# Shaping a nanobody against a FeoA-like domain

A tyrosine, set beside a leucine on a target strand, is the landmark of this binding site. The target is a ferrous iron transporter FeoA-like domain-containing protein from unclassified Bacillota, and the binder is a nanobody.

Target sequence: MEKRRMGLDALRPGEYGVLREILMPGEAKARMEELGLLPETELSCLYRAPHASPAAYAVGGAVFALRKKDAAQIVVEAVR

Starting nanobody: QVQLVESGGGSVQPGESLRLSCQASGRSVSDMVMAWYRQAPGKQRELVARIFFGGNTRYGDSAWGRFTISRDNTRNTVYLQMTSLNVEDTAVYYCNGITIDYGDELIITQYWGRGTQVTVSS

Folding the sequences together gives this model.
Amino acid sequence: MEKRRMGLDALRPGEYGVLREILMPGEAKARMEELGLLPETELSCLYRAPHASPAAYAVGGAVFALRKKDAAQIVVEAVR
Amino acid sequence: QVQLVESGGGSVQPGESLRLSCQASGRSVSDMVMAWYRQAPGKQRELVARIFFGGNTRYGDSAWGRFTISRDNTRNTVYLQMTSLNVEDTAVYYCNGITIDYGDELIITQYWGRGTQVTVSS
């Protein structure tokens, strides 16, 4: 089975993926991890505004919005 | 203000079925991303099922193939139909709703019910 990695910004509403890596440096990465964005966790895309920015995501019962530029720095392996 | 009220919990034997209900007020269930979560003693809260705006669904690994989430817009209610229950399904089940409003910015609000106990024991 081919495994596809992509930026979180590529998930569409109703799709989900497993977090593999956060490419943000330093404190930005730490803040994402505080939201529950840890390796091997599942993220779901709930909503995308026009032009795919911002978008709403869910992880571990937490919900938050990210702009496309920030979501693109979060690597996920899409499940569906 | 959105309120979510779960019902339908109880005690059953292994192999039996239960249907949980989550009645919403303040907002239509069709305007929310709705989900069921559960928390067993000593464990973290985990996703059981989610139904998105477009009607597609996502099931947690423990629920796949046995549970079904559905929406009834007329009764403003979301259901969790649980079949083939086993002892590991014993938990408090929580209804979850997420509103997402787009205007000048994206406004996300999350709502939780108080939970309903499901106990599976022989």

Every structure here, and every gain, loss or tie, is a computational estimate rather than a measurement. Residues are numbered sequentially, without an antibody numbering scheme. Each round alters the parent sequence, meaning the best binder so far.

At the start, the binder's CDR3 lies across target L46, Y47, A56 and V63. Its CDR2 reaches target G14, Y16 and E42, and framework Y37 rests on target G61.

## Round 1: I108V

Is the I108V variant worse at binding the target than the parent sequence?

Prediction: Yes, far worse. In CDR3, I108 packs against target A56, V63, F64 and A65. Valine is one carbon shorter and may leave this patch underfilled, though the variant yields no reliable pose to inspect. The starting sequence stays.

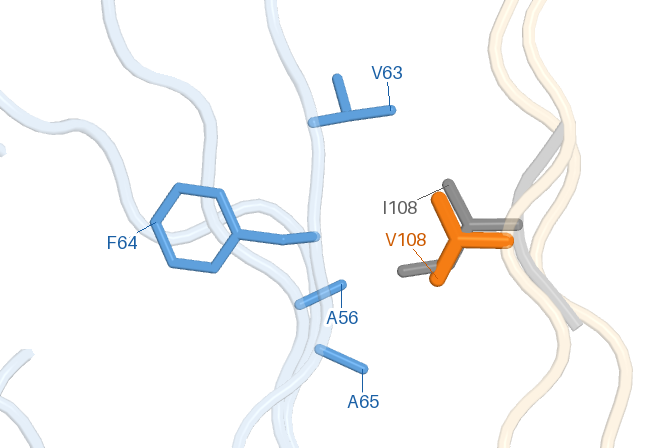
I108V beside target A56, V63, F64 and A65, with the old side chain gray, the new one orange and target residues blue. Each close-up shows one of several predicted models, with close polar atoms joined by dashes; a bond that most other predictions lack is treated as absent in the text.

## Round 2: I100F and I108V

Would I regret ordering I100F with I108V, binding-wise?

Prediction: No, binding improves. In CDR3, F100 keeps isoleucine's contacts with target L46 and Y47 and adds A56, while V108 touches only target V63. Binder R50 gains target L46 as binder V33 and I98 lose it.

Since I108V alone fares badly, I100F makes the difference, perhaps because its ring covers space that valine vacates. Both substitutions enter the parent sequence.

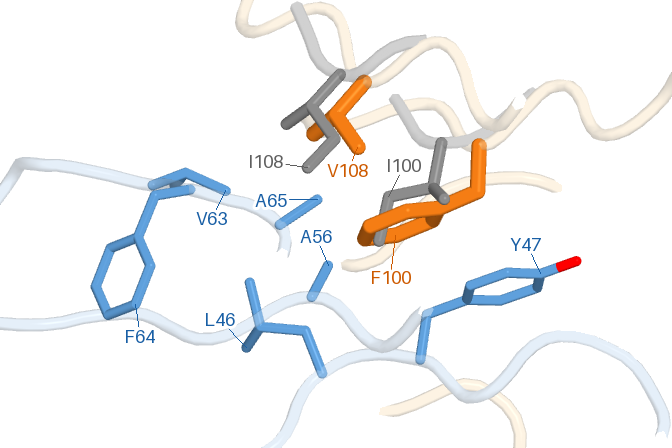
I100F and I108V with target L46, Y47, A56, V63, F64 and A65.

## Round 3: V33Y and Q110H

Which label suits V33Y with Q110H: beneficial, detrimental or neutral?

Prediction: Strongly detrimental. In the parent sequence, CDR1's V33 grazes target L46, and CDR3's Q110 hydrogen-bonds to the backbone of target G61. The variant has no dependable pose. Tyrosine may crowd the interface, or histidine may miss the bond, but the effects cannot be separated. Neither is kept.

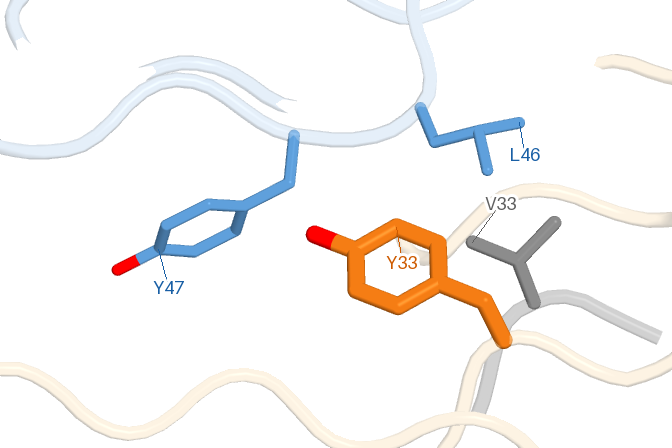
V33Y near target L46 and Y47.

## Round 4: Y102V

Would Y102V hurt the binder's grip on the target?

Prediction: Yes, it would weaken binding. CDR3's Y102 lies against the target loop at A49, P50 and P54, whereas valine touches only target Y47. Aromatic rings pack well against proline, and valine probably lacks the reach. Y102 stays.

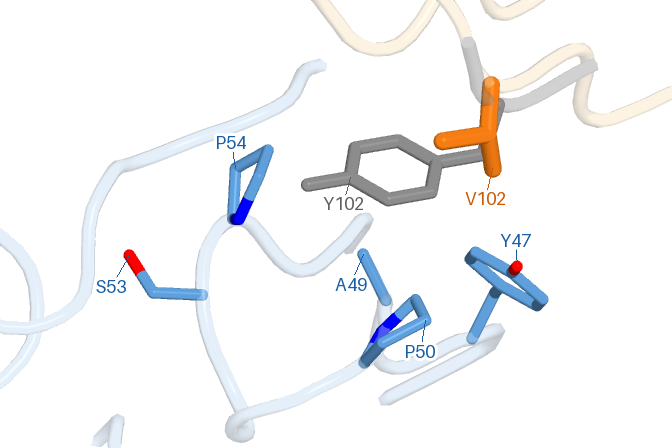
Y102V with target Y47, A49, P50, S53 and P54.

## Round 5: I98V

Can I98V be regarded as beneficial for engaging the target?

Prediction: Yes, it is beneficial. In CDR3, I98 touches only target V63, while the smaller valine meets both L46 and V63. Trimming a carbon may let these hydrophobic surfaces settle together. V98 joins the parent sequence.

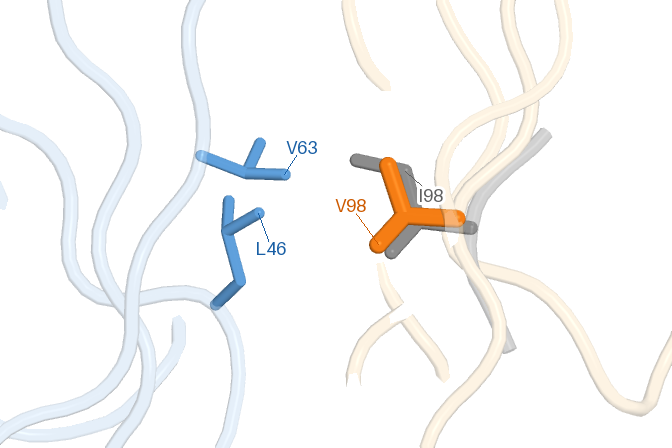
I98V beside target L46 and V63.

## Round 6: R58Y

What is R58Y likely to do to binding?

Prediction: Likely diminish it. CDR2's R58 packs against target Y16 and forms a salt bridge with target E42. Tyrosine retains Y16, hydrogen-bonds to E42 and reaches target R80, but these contacts apparently cannot replace the charge pairing. R58 stays.

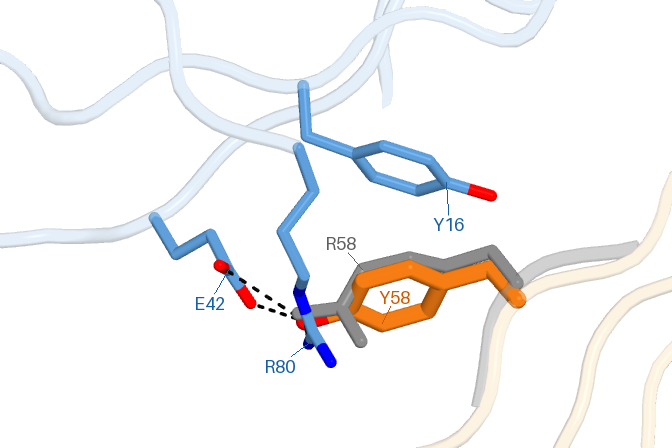
R58Y with target Y16, E42 and R80.

## Round 7: F100L

Does the F100L variant bind worse than the parent sequence?

Prediction: Yes, much worse. F100 spans target L46, Y47 and A56, while leucine keeps only Y47. Binder V98 also loses target V63, and binder Y102 loses target P50. Hydrophobicity alone seems insufficient without the ring's breadth. F100 stays.

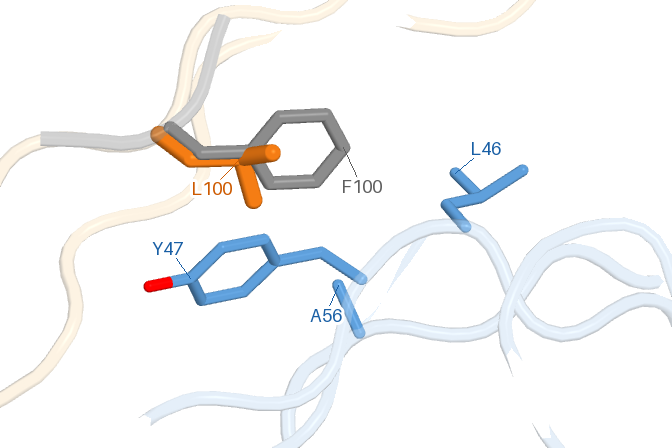
F100L against target L46, Y47 and A56.

## Round 8: Y102I and V108L

Is Y102I with V108L an order I would regret?

Prediction: Probably, as binding gets far worse. L108 extends from target V63 to A56, F64 and A65, but I102 trades target A49 and P50 for Y47. That trade echoes Y102V, although neither substitution is isolated here. Both are dropped.

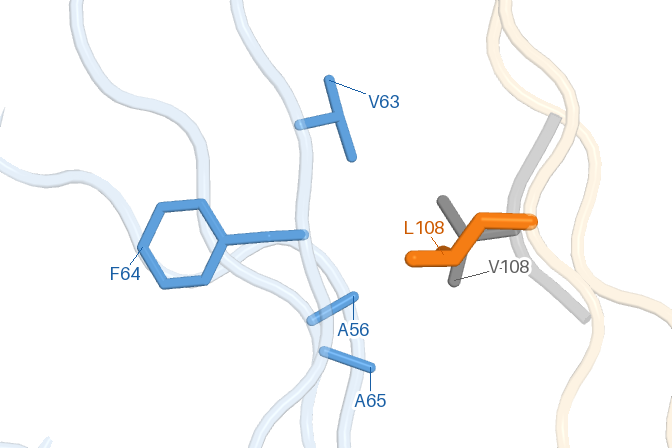
V108L with target A56, V63, F64 and A65.

## Round 9: R50S

Is R50S beneficial, detrimental or neutral?

Prediction: Detrimental. CDR2's R50 packs against target L46, while serine makes no lasting contact. Binder V108 loses target V63, and binder D61 comes close to target E42, pairing like charges. Lost packing and repulsion may outweigh a new hydrogen bond from binder R58 to target S44. R50 stays.

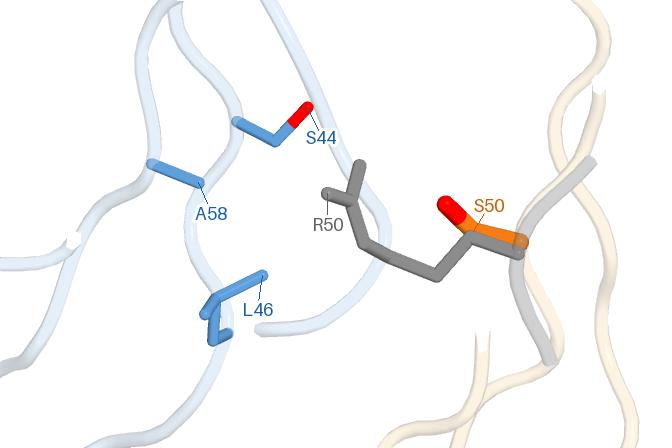
R50S near target S44, L46 and A58.

## Round 10: F52R

Would F52R loosen the binder's hold?

Prediction: Yes, binding would weaken. CDR2's F52 covers target G14 and L46. Arginine instead touches target P13 and hydrogen-bonds to the L46 backbone. A flat ring probably suits the surface at glycine better than a flexible, charged chain. F52 stays.

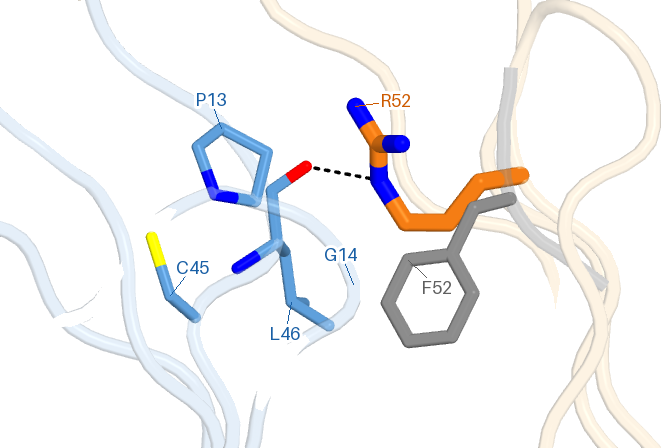
F52R with target P13, G14, C45 and L46.

## Round 11: L106V

Can L106V count as beneficial for target engagement?

Prediction: No, it is highly detrimental. CDR3's L106 touches target Y47 and P54, but valine keeps only P54. The shorter side chain seems unable to bridge the two rings. L106 stays.

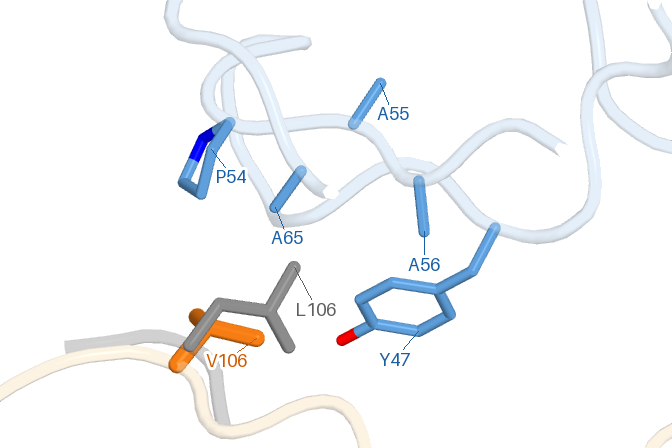
L106V with target Y47, P54, A55, A56 and A65.

## Round 12: F52L and F100D

What are F52L and F100D together likely to do to binding?

Prediction: Likely diminish it sharply. The pair removes the rings covering target G14, L46, Y47 and A56, and no credible pose emerges. Losing both aromatics around L46 is a plausible cause, with each one's share unknown. Neither substitution is kept.

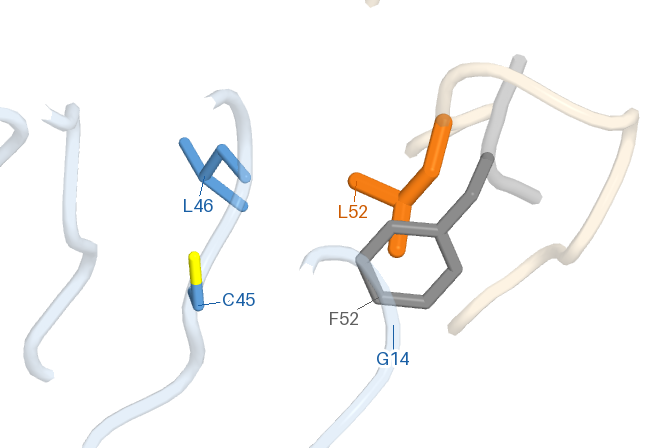
F52L near target G14, C45 and L46.

## Round 13: R58K

Is the R58K variant a poorer binder than the parent sequence?

Prediction: No, it is about equivalent. Lysine preserves both the packing against target Y16 and the salt bridge to target E42. Together with R58Y, this suggests that positive charge on a long side chain is what matters. The parent sequence retains R58.

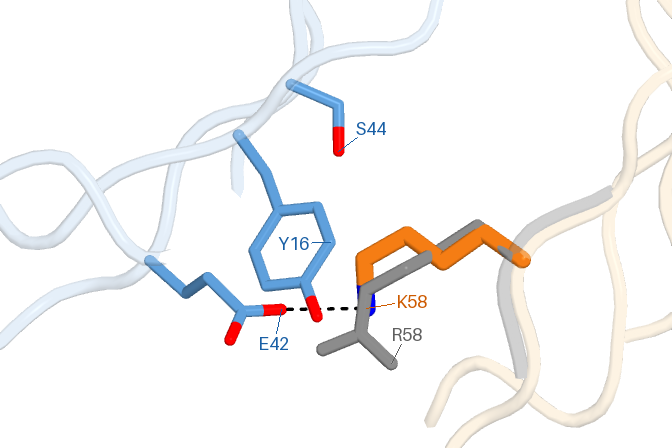
R58K with target Y16, E42 and S44.

## Round 14: F100I and L106I

Would I be sorry to have ordered F100I with L106I?

Prediction: Probably, since binding falls steeply. F100 and L106 both touch target Y47, and the double variant finds no convincing pose. Restoring I100 beside V108 recreates the pairing from round 1, so L106I need not be responsible. Both are dropped.

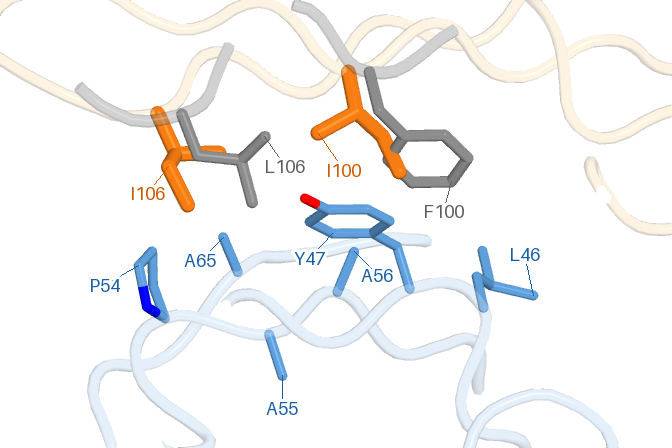
F100I and L106I with target L46, Y47, P54, A55, A56 and A65.

## Round 15: L106R

Which label fits L106R: beneficial, detrimental or neutral?

Prediction: Severely detrimental. Arginine gives up leucine's contacts with target Y47 and P54 and forms no stable replacement, although binder V108 gains target A56 and A65. This largely nonpolar patch probably offers the charge no partner. L106 stays.

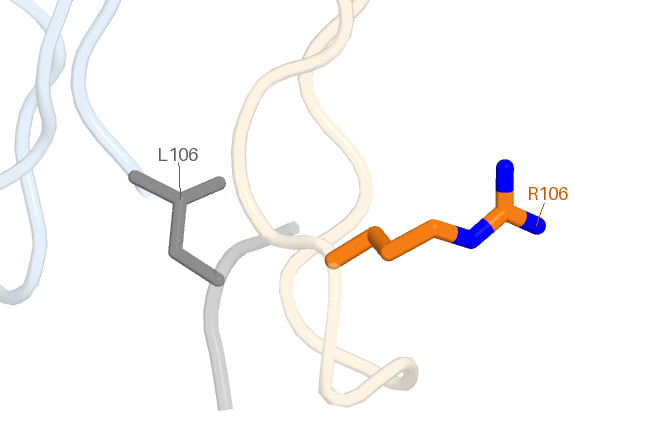
L106R, with the old binder laid onto the new pose and no target residue close enough to draw.

## Round 16: F53L

Would F53L hurt the binder's grip?

Prediction: No, it would improve it. At this CDR2 position, both side chains only brush target Y47, so direct contacts do not explain the gain. Binder L106 adds target A55 and binder V108 adds target A56, hinting that CDR3 seats more closely. L53 joins the parent sequence.

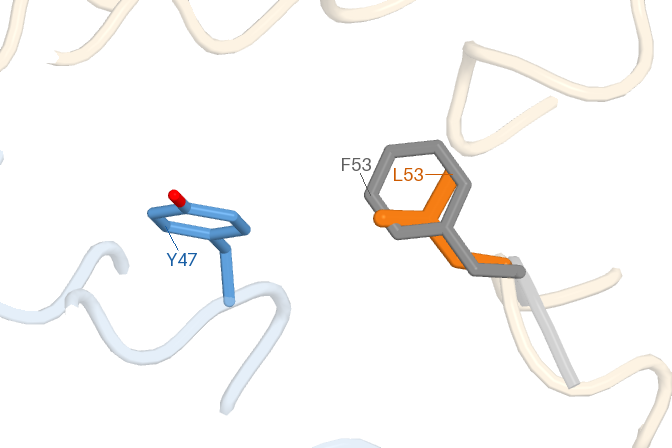
F53L near target Y47.

## Round 17: R58I and F100L

Can R58I with F100L be considered beneficial?

Prediction: No, the pair is very detrimental. I58 touches target G14 and Y16 but forfeits the E42 salt bridge, while L100 again loses target L46 and A56. Binder Y37 also leaves target G61. F100L is already costly alone, so the share due to R58I is unclear. Neither is kept.

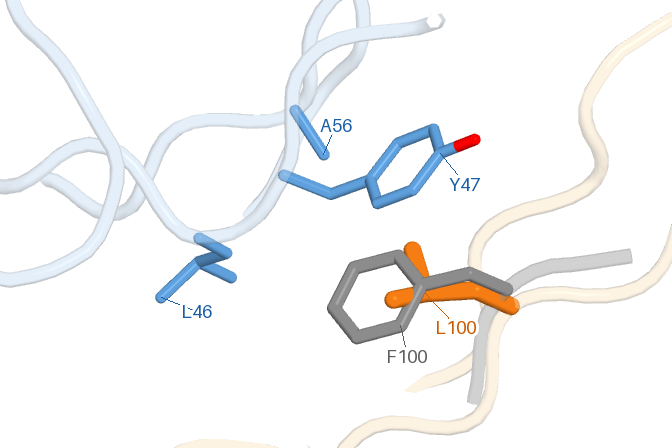
F100L beside target L46, Y47 and A56.

## Round 18: F100D

What is F100D alone likely to do to binding?

Prediction: Likely diminish it. Aspartate keeps target Y47 but loses L46 and A56, probably being too small and polar for them. Binder V33 gains packing and a backbone hydrogen bond with target Y47, which may soften the loss. F100 stays.

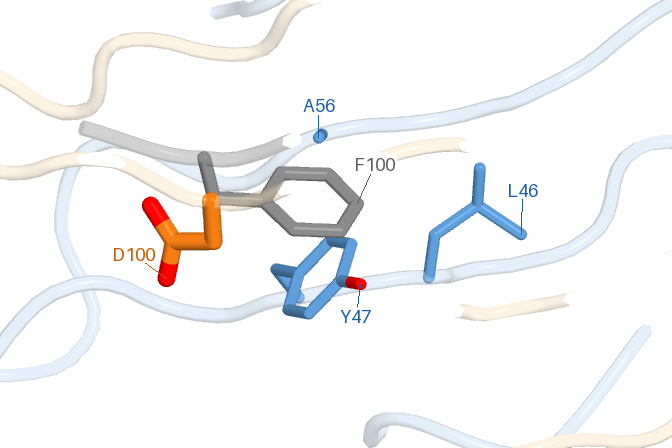
F100D with target L46, Y47 and A56.

## The resulting design

The best design comes from round 16 and carries F53L, I98V, I100F and I108V. It is predicted to bind far better than the start, with a confidently modelled interface.

Final nanobody: QVQLVESGGGSVQPGESLRLSCQASGRSVSDMVMAWYRQAPGKQRELVARIFLGGNTRYGDSAWGRFTISRDNTRNTVYLQMTSLNVEDTAVYYCNGVTFDYGDELIVTQYWGRGTQVTVSS

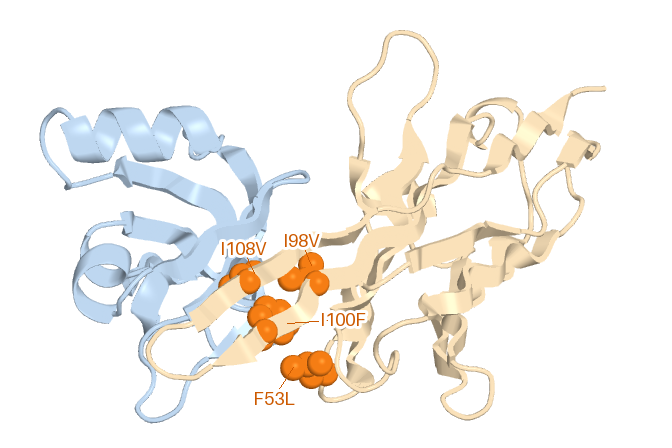
The whole final complex, with the target pale blue, the binder pale orange and side chains that differ from the start as orange spheres.

## What this target wants

The predictions favor broad, well-fitted hydrophobic cover of target L46, Y47 and A56, centered on binder F100. They also favor binder F52 over target G14 and L46, binder Y102 against the proline-containing loop, and binder L106 between target Y47 and P54.

Nearby, the models prefer valine at binder position 98, leucine at 53 and the long arginine at 50. V108 is supported only alongside F100. Binder position 58 suits arginine or lysine, paired with target E42. Binder Y37 and Q110 hydrogen-bond to the backbone of target G60 and G61, respectively, though neither is tested alone.

The predictions argue against replacing the rings at binder positions 52, 100 and 102, shortening 50 or 106, removing the charge at 58, or placing charge at 52, 100 or 106. Extra contacts do not guarantee a computed gain, and a substitution that fares badly alone can belong in a better design once a neighbor changes.